Researcher: The target is a DUF1922 domain-containing protein from unclassified Candidatus Bathyarchaeota.

Target sequence: MGAALSLGRYIVFICPRCGMPRYAREGQKTAKCLYCGFRISLNPLKVRILLRTESSRIAREAVEKYKAKSLPHRKKYFG

Starting nanobody, numbered sequentially along the chain: EVQLVESGGGLVQPGRSLTLSCAASGFTSGFHAMGWYRQAPGKQRELVAAIAAILIDYADSVKGRFTISRDNAKNSIYLQMNSLRPEDTALYYCARVRNIVGSWSVDVWGQGTQVTVSS

Folding the sequences together gives this model.
Amino acid sequence: MGAALSLGRYIVFICPRCGMPRYAREGQKTAKCLYCGFRISLNPLKVRILLRTESSRIAREAVEKYKAKSLPHRKKYFG
Amino acid sequence: EVQLVESGGGLVQPGRSLTLSCAASGFTSGFHAMGWYRQAPGKQRELVAAIAAILIDYADSVKGRFTISRDNAKNSIYLQMNSLRPEDTALYYCARVRNIVGSWSVDVWGQGTQVTVSS
Repeated sequence: MGAALSLGRYIVFICPRCGMPRYAREGQKTAKCLYCGFRISLNPLKVRILLRTESSRIAREAVEKYKAKSLPHRKKYFG
Repeated sequence: EVQLVESGGGLVQPGRSLTLSCAASGFTSGFHAMGWYRQAPGKQRELVAAIAAILIDYADSVKGRFTISRDNAKNSIYLQMNSLRPEDTALYYCARVRNIVGSWSVDVWGQGTQVTVSS
């Protein structure tokens, strides 16, 4: 039942360490945070998922929209 | 070695304000999510507020009164506490945290700073 329903989806999630958003194909095991370098386990019990969608374009646009909401003092190269 | 050092605690009267600061050092890469916890006498530590790149979360009991903020240039977070009540009396801890399925887990604790609200 569930296997046929998981085909072709994308998830938008946040990095557990820094909170920056990213997307990946559902079923992918890990992803590297593009901001802080943290290796993220994409286990649904370990990562907060913001959105699921069939469209990679919608997932990418959602990531960009969430990134625009980041706090004003969140500069990528300030440590 | 990661270290978190809190400051700004003290004795204040109900209805007054206080600002806590936490200076972080030893982080090896970019910003990490952080938060404030508190522990009242005889109780377990509880989350007060947490901050990450696109997410801020507050305990229900402090919403509208407390504000968490961040200064990445100083590697510091702050807790502005307004309209303080006797039940806010606690040892307040800074923490480095991770967001896991809508909850916050702690991987580094600070030493704590005491806040006492008494008339």

Modeller: The structures and the effect of each replacement are computed rather than measured.

Researcher: Binder Asn99 in CDR3 rests against target Ile14 and shares a backbone hydrogen bond with Pro16. Any binding benefit from N99Q?

Modeller: No predicted benefit, no harm. Glutamine keeps the hydrogen bond and leans on target Arg48 instead of Ile14. The longer side chain may be tolerated because that bond uses only backbone atoms. Asn99 stays.

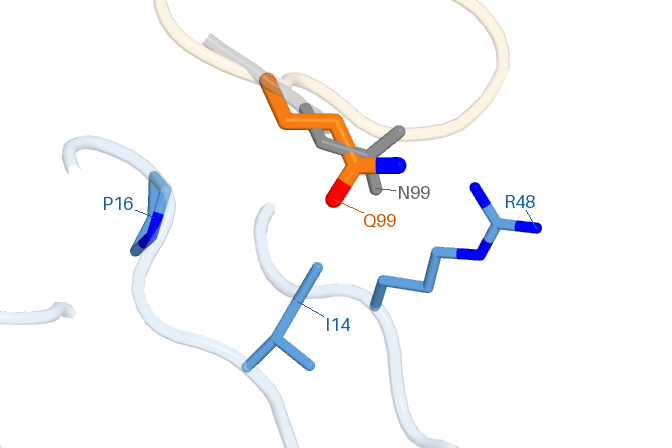
N99Q, with the old side chain gray, the new one orange, and target Ile14, Pro16 and Arg48 blue. Dashes in these pictures mark polar contacts in a single prediction; the text follows the consensus of the predictions, so the two can differ.

Researcher: In CDR1, binder Ala33 makes a backbone hydrogen bond with target Arg17. With A33H, would the complex be more or less stable?

Modeller: Less stable, in the prediction, so alanine stays. The variant has no reliable pose, but a histidine ring may be too bulky where the backbones come so close.

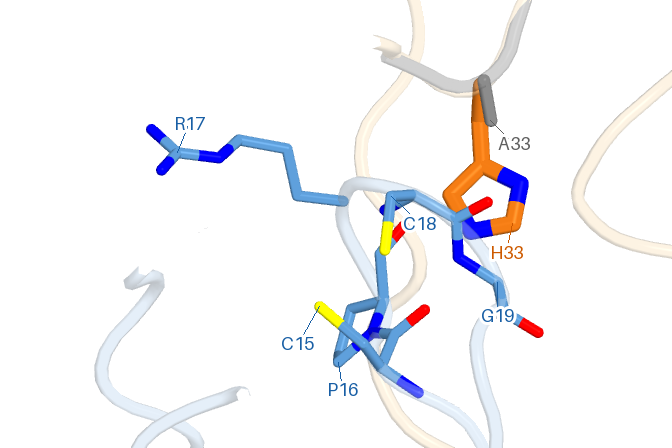
A33H laid onto the parent's pose, beside target residues Cys15 to Gly19.

Researcher: Binder Ile54 in CDR2 nestles among target Ile14, Pro21, Tyr66 and Ser70. Tell me if I54V compromises binding.

Modeller: Yes, predicted binding is compromised. Valine's placement is uncertain, though being a carbon shorter, it probably fills this largely hydrophobic patch less well. Isoleucine is kept.

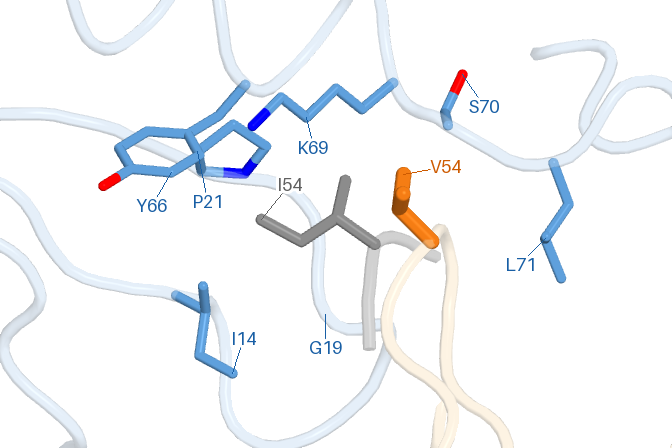
I54V overlaid on the parent's pose, among target residues including Ile14, Pro21, Tyr66 and Ser70.

Researcher: Binder Phe31 in CDR1 lies against target Cys18. Any binding benefit from F31W?

Modeller: None. It's a predicted liability, and Phe31 remains. The larger indole ring may be hard to accommodate, but there is no dependable structure to confirm that.

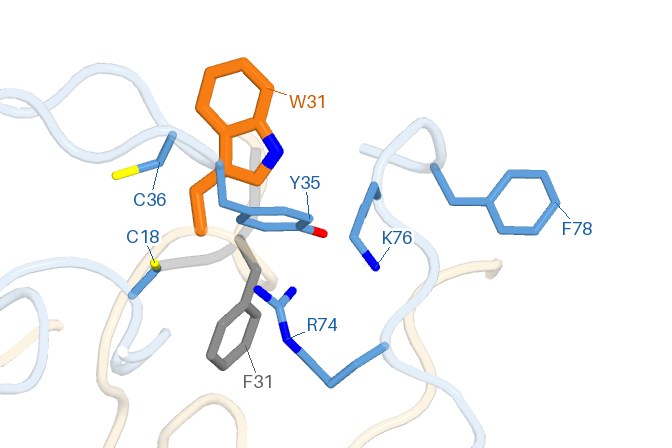
F31W on the parent's pose, near target Cys18, Tyr35, Cys36 and Phe78.

Researcher: Binder Ala53 in CDR2 forms backbone hydrogen bonds with target Cys18 and Leu71, and touches Gly19 and Met20. Would A53G make the complex more or less stable?

Modeller: Less stable, as modelled, so Ala53 stays. The new contacts are unclear. Losing the methyl group could both remove packing and loosen a backbone that has to line up with the target's.

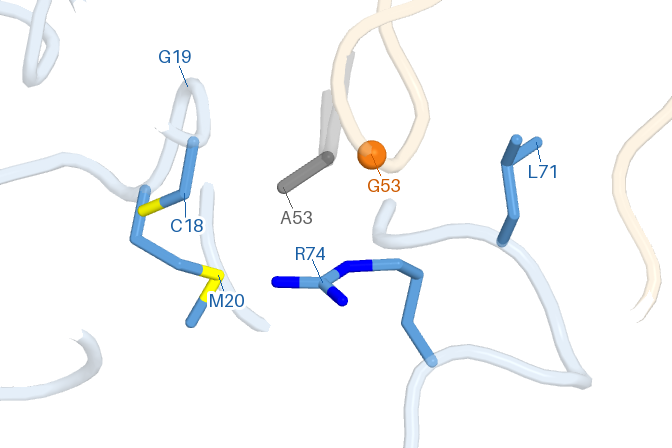
A53G superimposed on the parent's pose, with target Cys18, Gly19, Met20 and Leu71.

Researcher: Binder Val101 in CDR3 sits against target Leu45 and Lys46. Tell me if V101G compromises binding.

Modeller: It doesn't; it strengthens predicted binding. Gly101 makes a backbone hydrogen bond with target Lys46, and binder Asn99 gains contact with target Arg48. Shedding the branched side chain probably lets the backbones approach each other. This variant becomes the parent sequence.

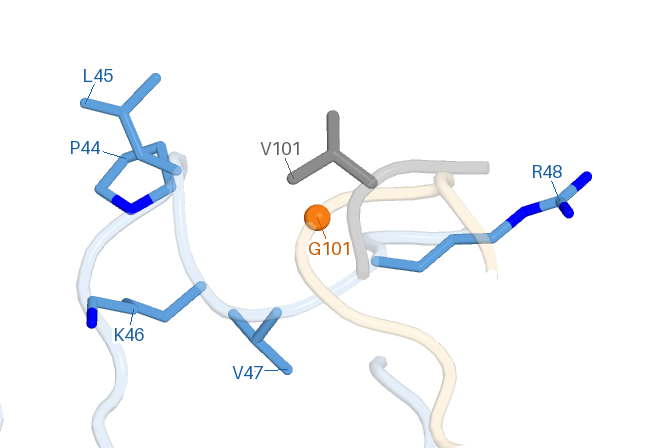
V101G alongside target residues Pro44 to Arg48.

Researcher: Next door, binder Gly102 only grazes target Arg48. Any binding benefit from G102N?

Modeller: Yes, a predicted benefit. Asparagine's contact with target Arg48 is just as faint, so the contacts don't explain the gain. G102N joins V101G in the parent sequence.

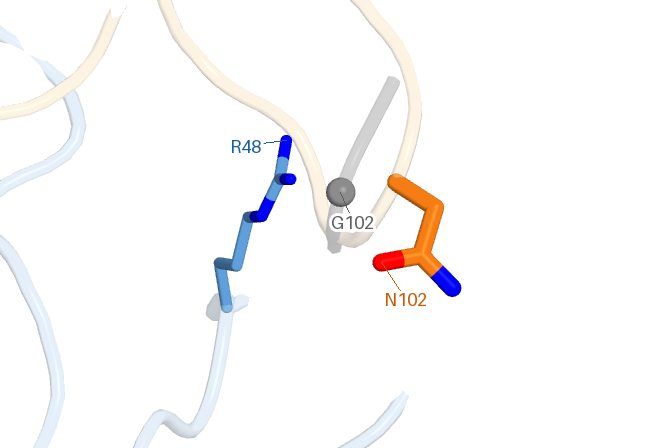
G102N near target Arg48.

Researcher: Binder Asp57 in CDR2 forms a salt bridge with target Arg48. If D57N went in, would the complex be more or less stable?

Modeller: Far less stable, by prediction, and the variant can't be placed with confidence. Asparagine is similar in size but neutral, which points to the lost charge pairing as the cause. Asp57 is retained.

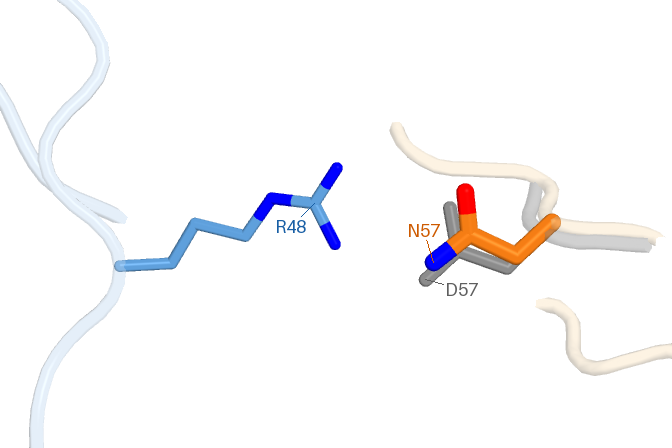
D57N laid onto the parent's pose, with target Arg48.

Researcher: In the current parent sequence, binder Phe31 contacts target Phe78. Tell me if F31I compromises binding.

Modeller: No, predicted binding is intact, at about the same level. Isoleucine settles against target Tyr35 and His73 instead. The position seems to accept different hydrophobic shapes, though perhaps not tryptophan's bulk. Phe31 stays.

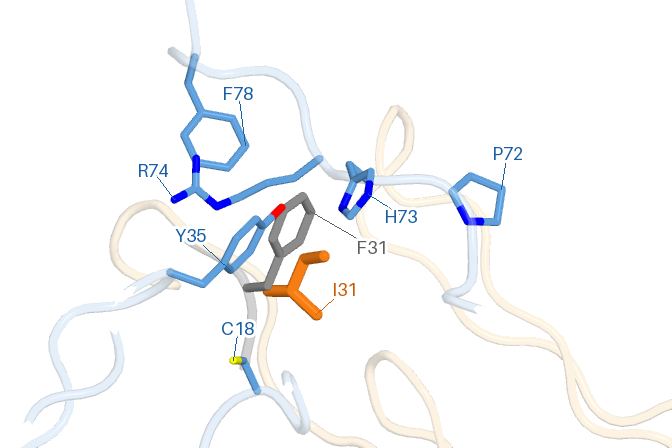
F31I with nearby target residues, including Tyr35, His73 and Phe78.

Researcher: Binder Ser29 in CDR1 lightly brushes target Arg17 and Cys36. Any binding benefit from S29F?

Modeller: Yes, a computed benefit. Phe29 has no consistent contact with the target, but binder Phe31 now reaches target Cys36. The effect may therefore be indirect, through the shape of the loop. S29F enters the parent sequence.

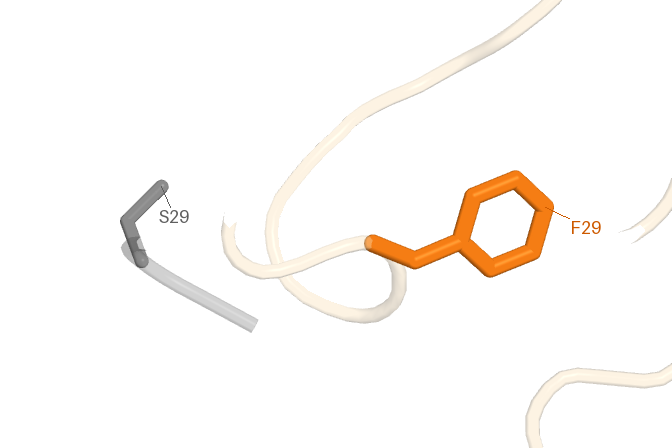
S29F, with the old binder laid onto the new pose and no target residue close enough to draw.

Researcher: Binder His32 in CDR1 lies against target Arg17. Would H32E leave the complex more or less stable?

Modeller: Less stable, in the prediction, even though glutamate keeps that contact and adds a salt bridge to it. Meanwhile, binder Arg98 loses contact with target Phe38 and presses against target Arg17, bringing positive charges together. Those costs may outweigh the new bridge. His32 stays.

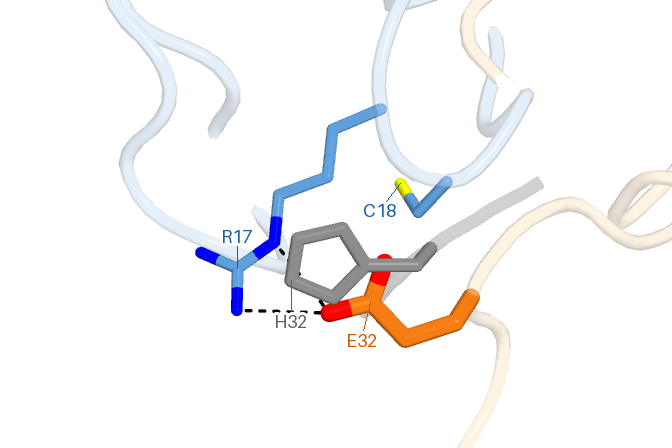
H32E beside target Arg17 and Cys18.

Researcher: Binder Gly101 has its backbone hydrogen bond with target Lys46. Tell me if G101D compromises binding.

Modeller: Yes, modelled binding is compromised. The hydrogen bond disappears, and aspartate only skims target Pro44 through Arg48, despite the positive charges there. Since valine also fares worse than glycine, a side chain here may obstruct the backbone pairing. Glycine is kept.

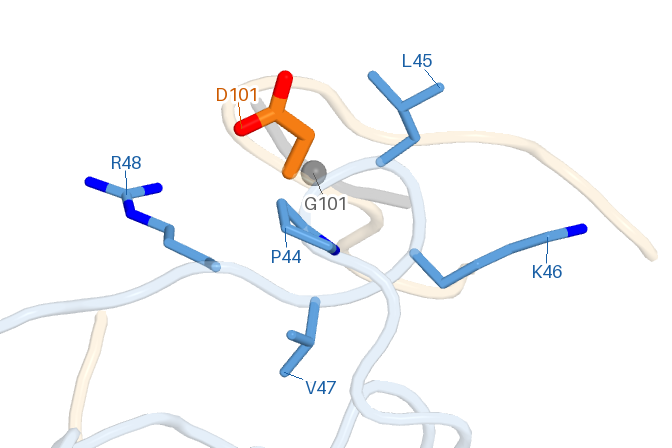
G101D alongside target residues Pro44 to Arg48.

Researcher: Binder Ile54 still sits among target Ile14, Pro21, Tyr66 and Ser70. Any binding benefit from I54E?

Modeller: None. It's a severe predicted liability. The binder shifts, leaving glutamate in only faint contact with target Tyr66 and Ser70. Burying a charge in this patch is probably costly, and together with the valine result, this suggests a need for ample hydrophobic bulk. Ile54 remains.

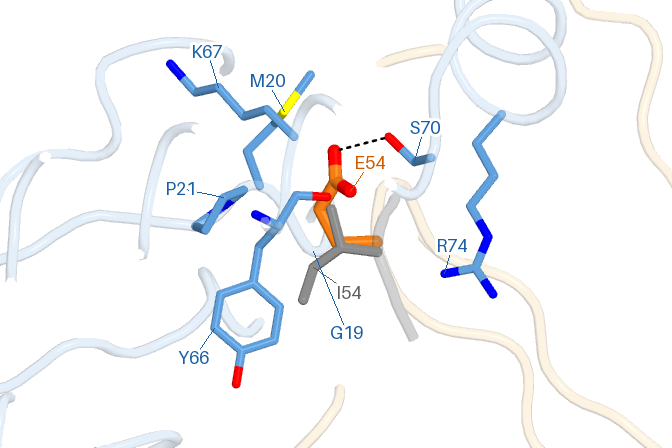
I54E with target residues including Pro21, Tyr66 and Ser70.

Researcher: Binder Gly30 in CDR1 makes glancing contact with target Cys18 and Tyr35. With G30A, would the complex be more or less stable?

Modeller: About equally stable, as computed. Alanine has the same marginal contacts, so its methyl group seems neither to fill a gap nor to get in the way. Gly30 stays.

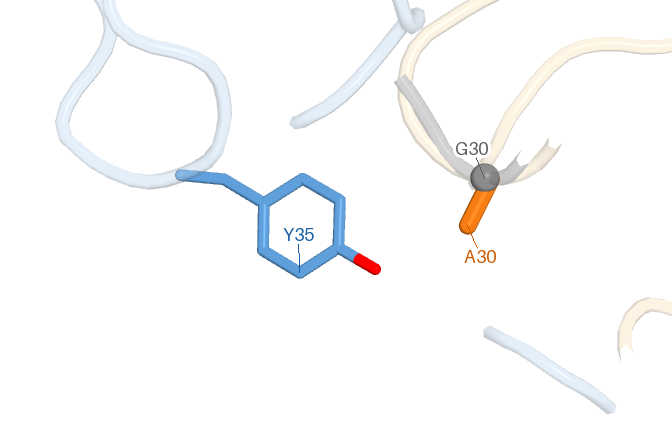
G30A near target Tyr35.

Researcher: Binder Ala52 in CDR2 only just reaches target Cys18 and Gly19. Tell me if A52Y compromises binding.

Modeller: Yes, predicted binding is badly compromised. Yet tyrosine contacts target Ile14 and Gly19 and hydrogen-bonds to Arg48, while binder Asp71 gains a salt bridge with target Lys76. Binder Asn99, however, loses its contact with target Ile14. The ring may intrude where CDR3 sits, though the contacts hardly explain so large a drop. Ala52 is kept.

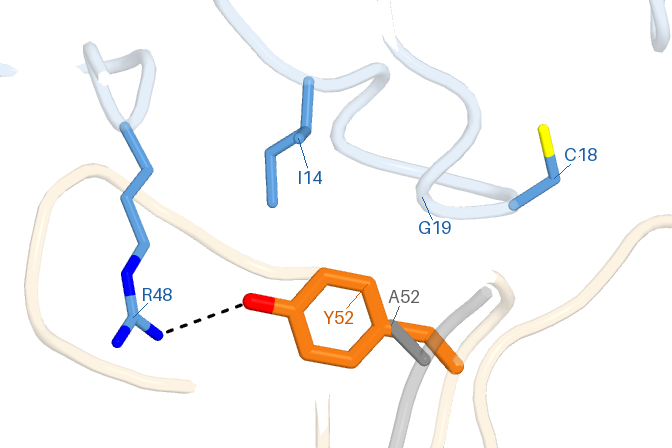
A52Y with target Ile14, Cys18, Gly19 and Arg48.

Researcher: Binder His32 still rests on target Arg17. Any binding benefit from H32Y?

Modeller: No benefit and no harm are predicted. Tyrosine also lies against that arginine, suggesting that either ring offers it a suitable flat surface. The parent sequence keeps histidine.

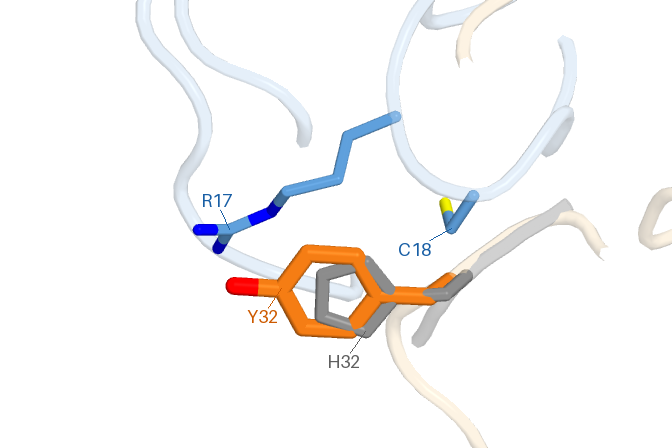
H32Y beside target Arg17 and Cys18.

Researcher: Which variant ranks best overall?

Modeller: The one carrying S29F, V101G and G102N. Its predicted binding is far better than the starting nanobody's, with moderate confidence in the modelled interface.

Its sequence: EVQLVESGGGLVQPGRSLTLSCAASGFTFGFHAMGWYRQAPGKQRELVAAIAAILIDYADSVKGRFTISRDNAKNSIYLQMNSLRPEDTALYYCARVRNIGNSWSVDVWGQGTQVTVSS

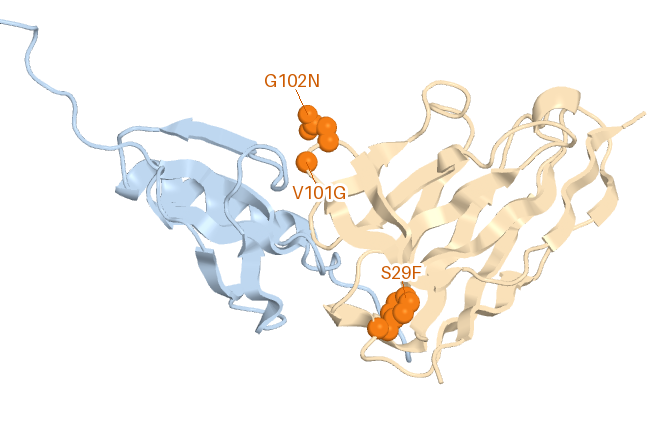
The whole final complex, with the target pale blue, the binder pale orange, and the S29F, V101G and G102N positions as orange spheres.

Researcher: What does this target want from a binder?

Modeller: The predictions favor close backbone pairing, a hydrophobic anchor and a well-placed negative charge. Binder Ala33, Ala53, Asn99 and Gly101 pair with the backbones of target Arg17, Cys18, Pro16 and Lys46, respectively. Side chain size appears to matter here: alanine is preferred to histidine at 33 and to glycine at 53, and glycine to valine or aspartate at 101. Position 99 takes asparagine or glutamine.

The anchor is binder Ile54, set among target Ile14, Pro21, Tyr66 and Ser70. The charge is binder Asp57, paired with target Arg48, which binder Leu55 and Asn99 also touch. Around these, the predictions favor a ring at binder position 32 against target Arg17, phenylalanine or isoleucine at binder position 31 near target Tyr35, and keeping binder Arg98 on target Phe38. Binder Phe29 and Asn102 are favored too, although neither has substantial target contact.

They argue against shortening or charging the binder's anchor, neutralizing its Asp57, and placing tryptophan at 31, glutamate at 32 or tyrosine at 52. Those last two each add contacts while disturbing an existing one, and both weaken predicted binding.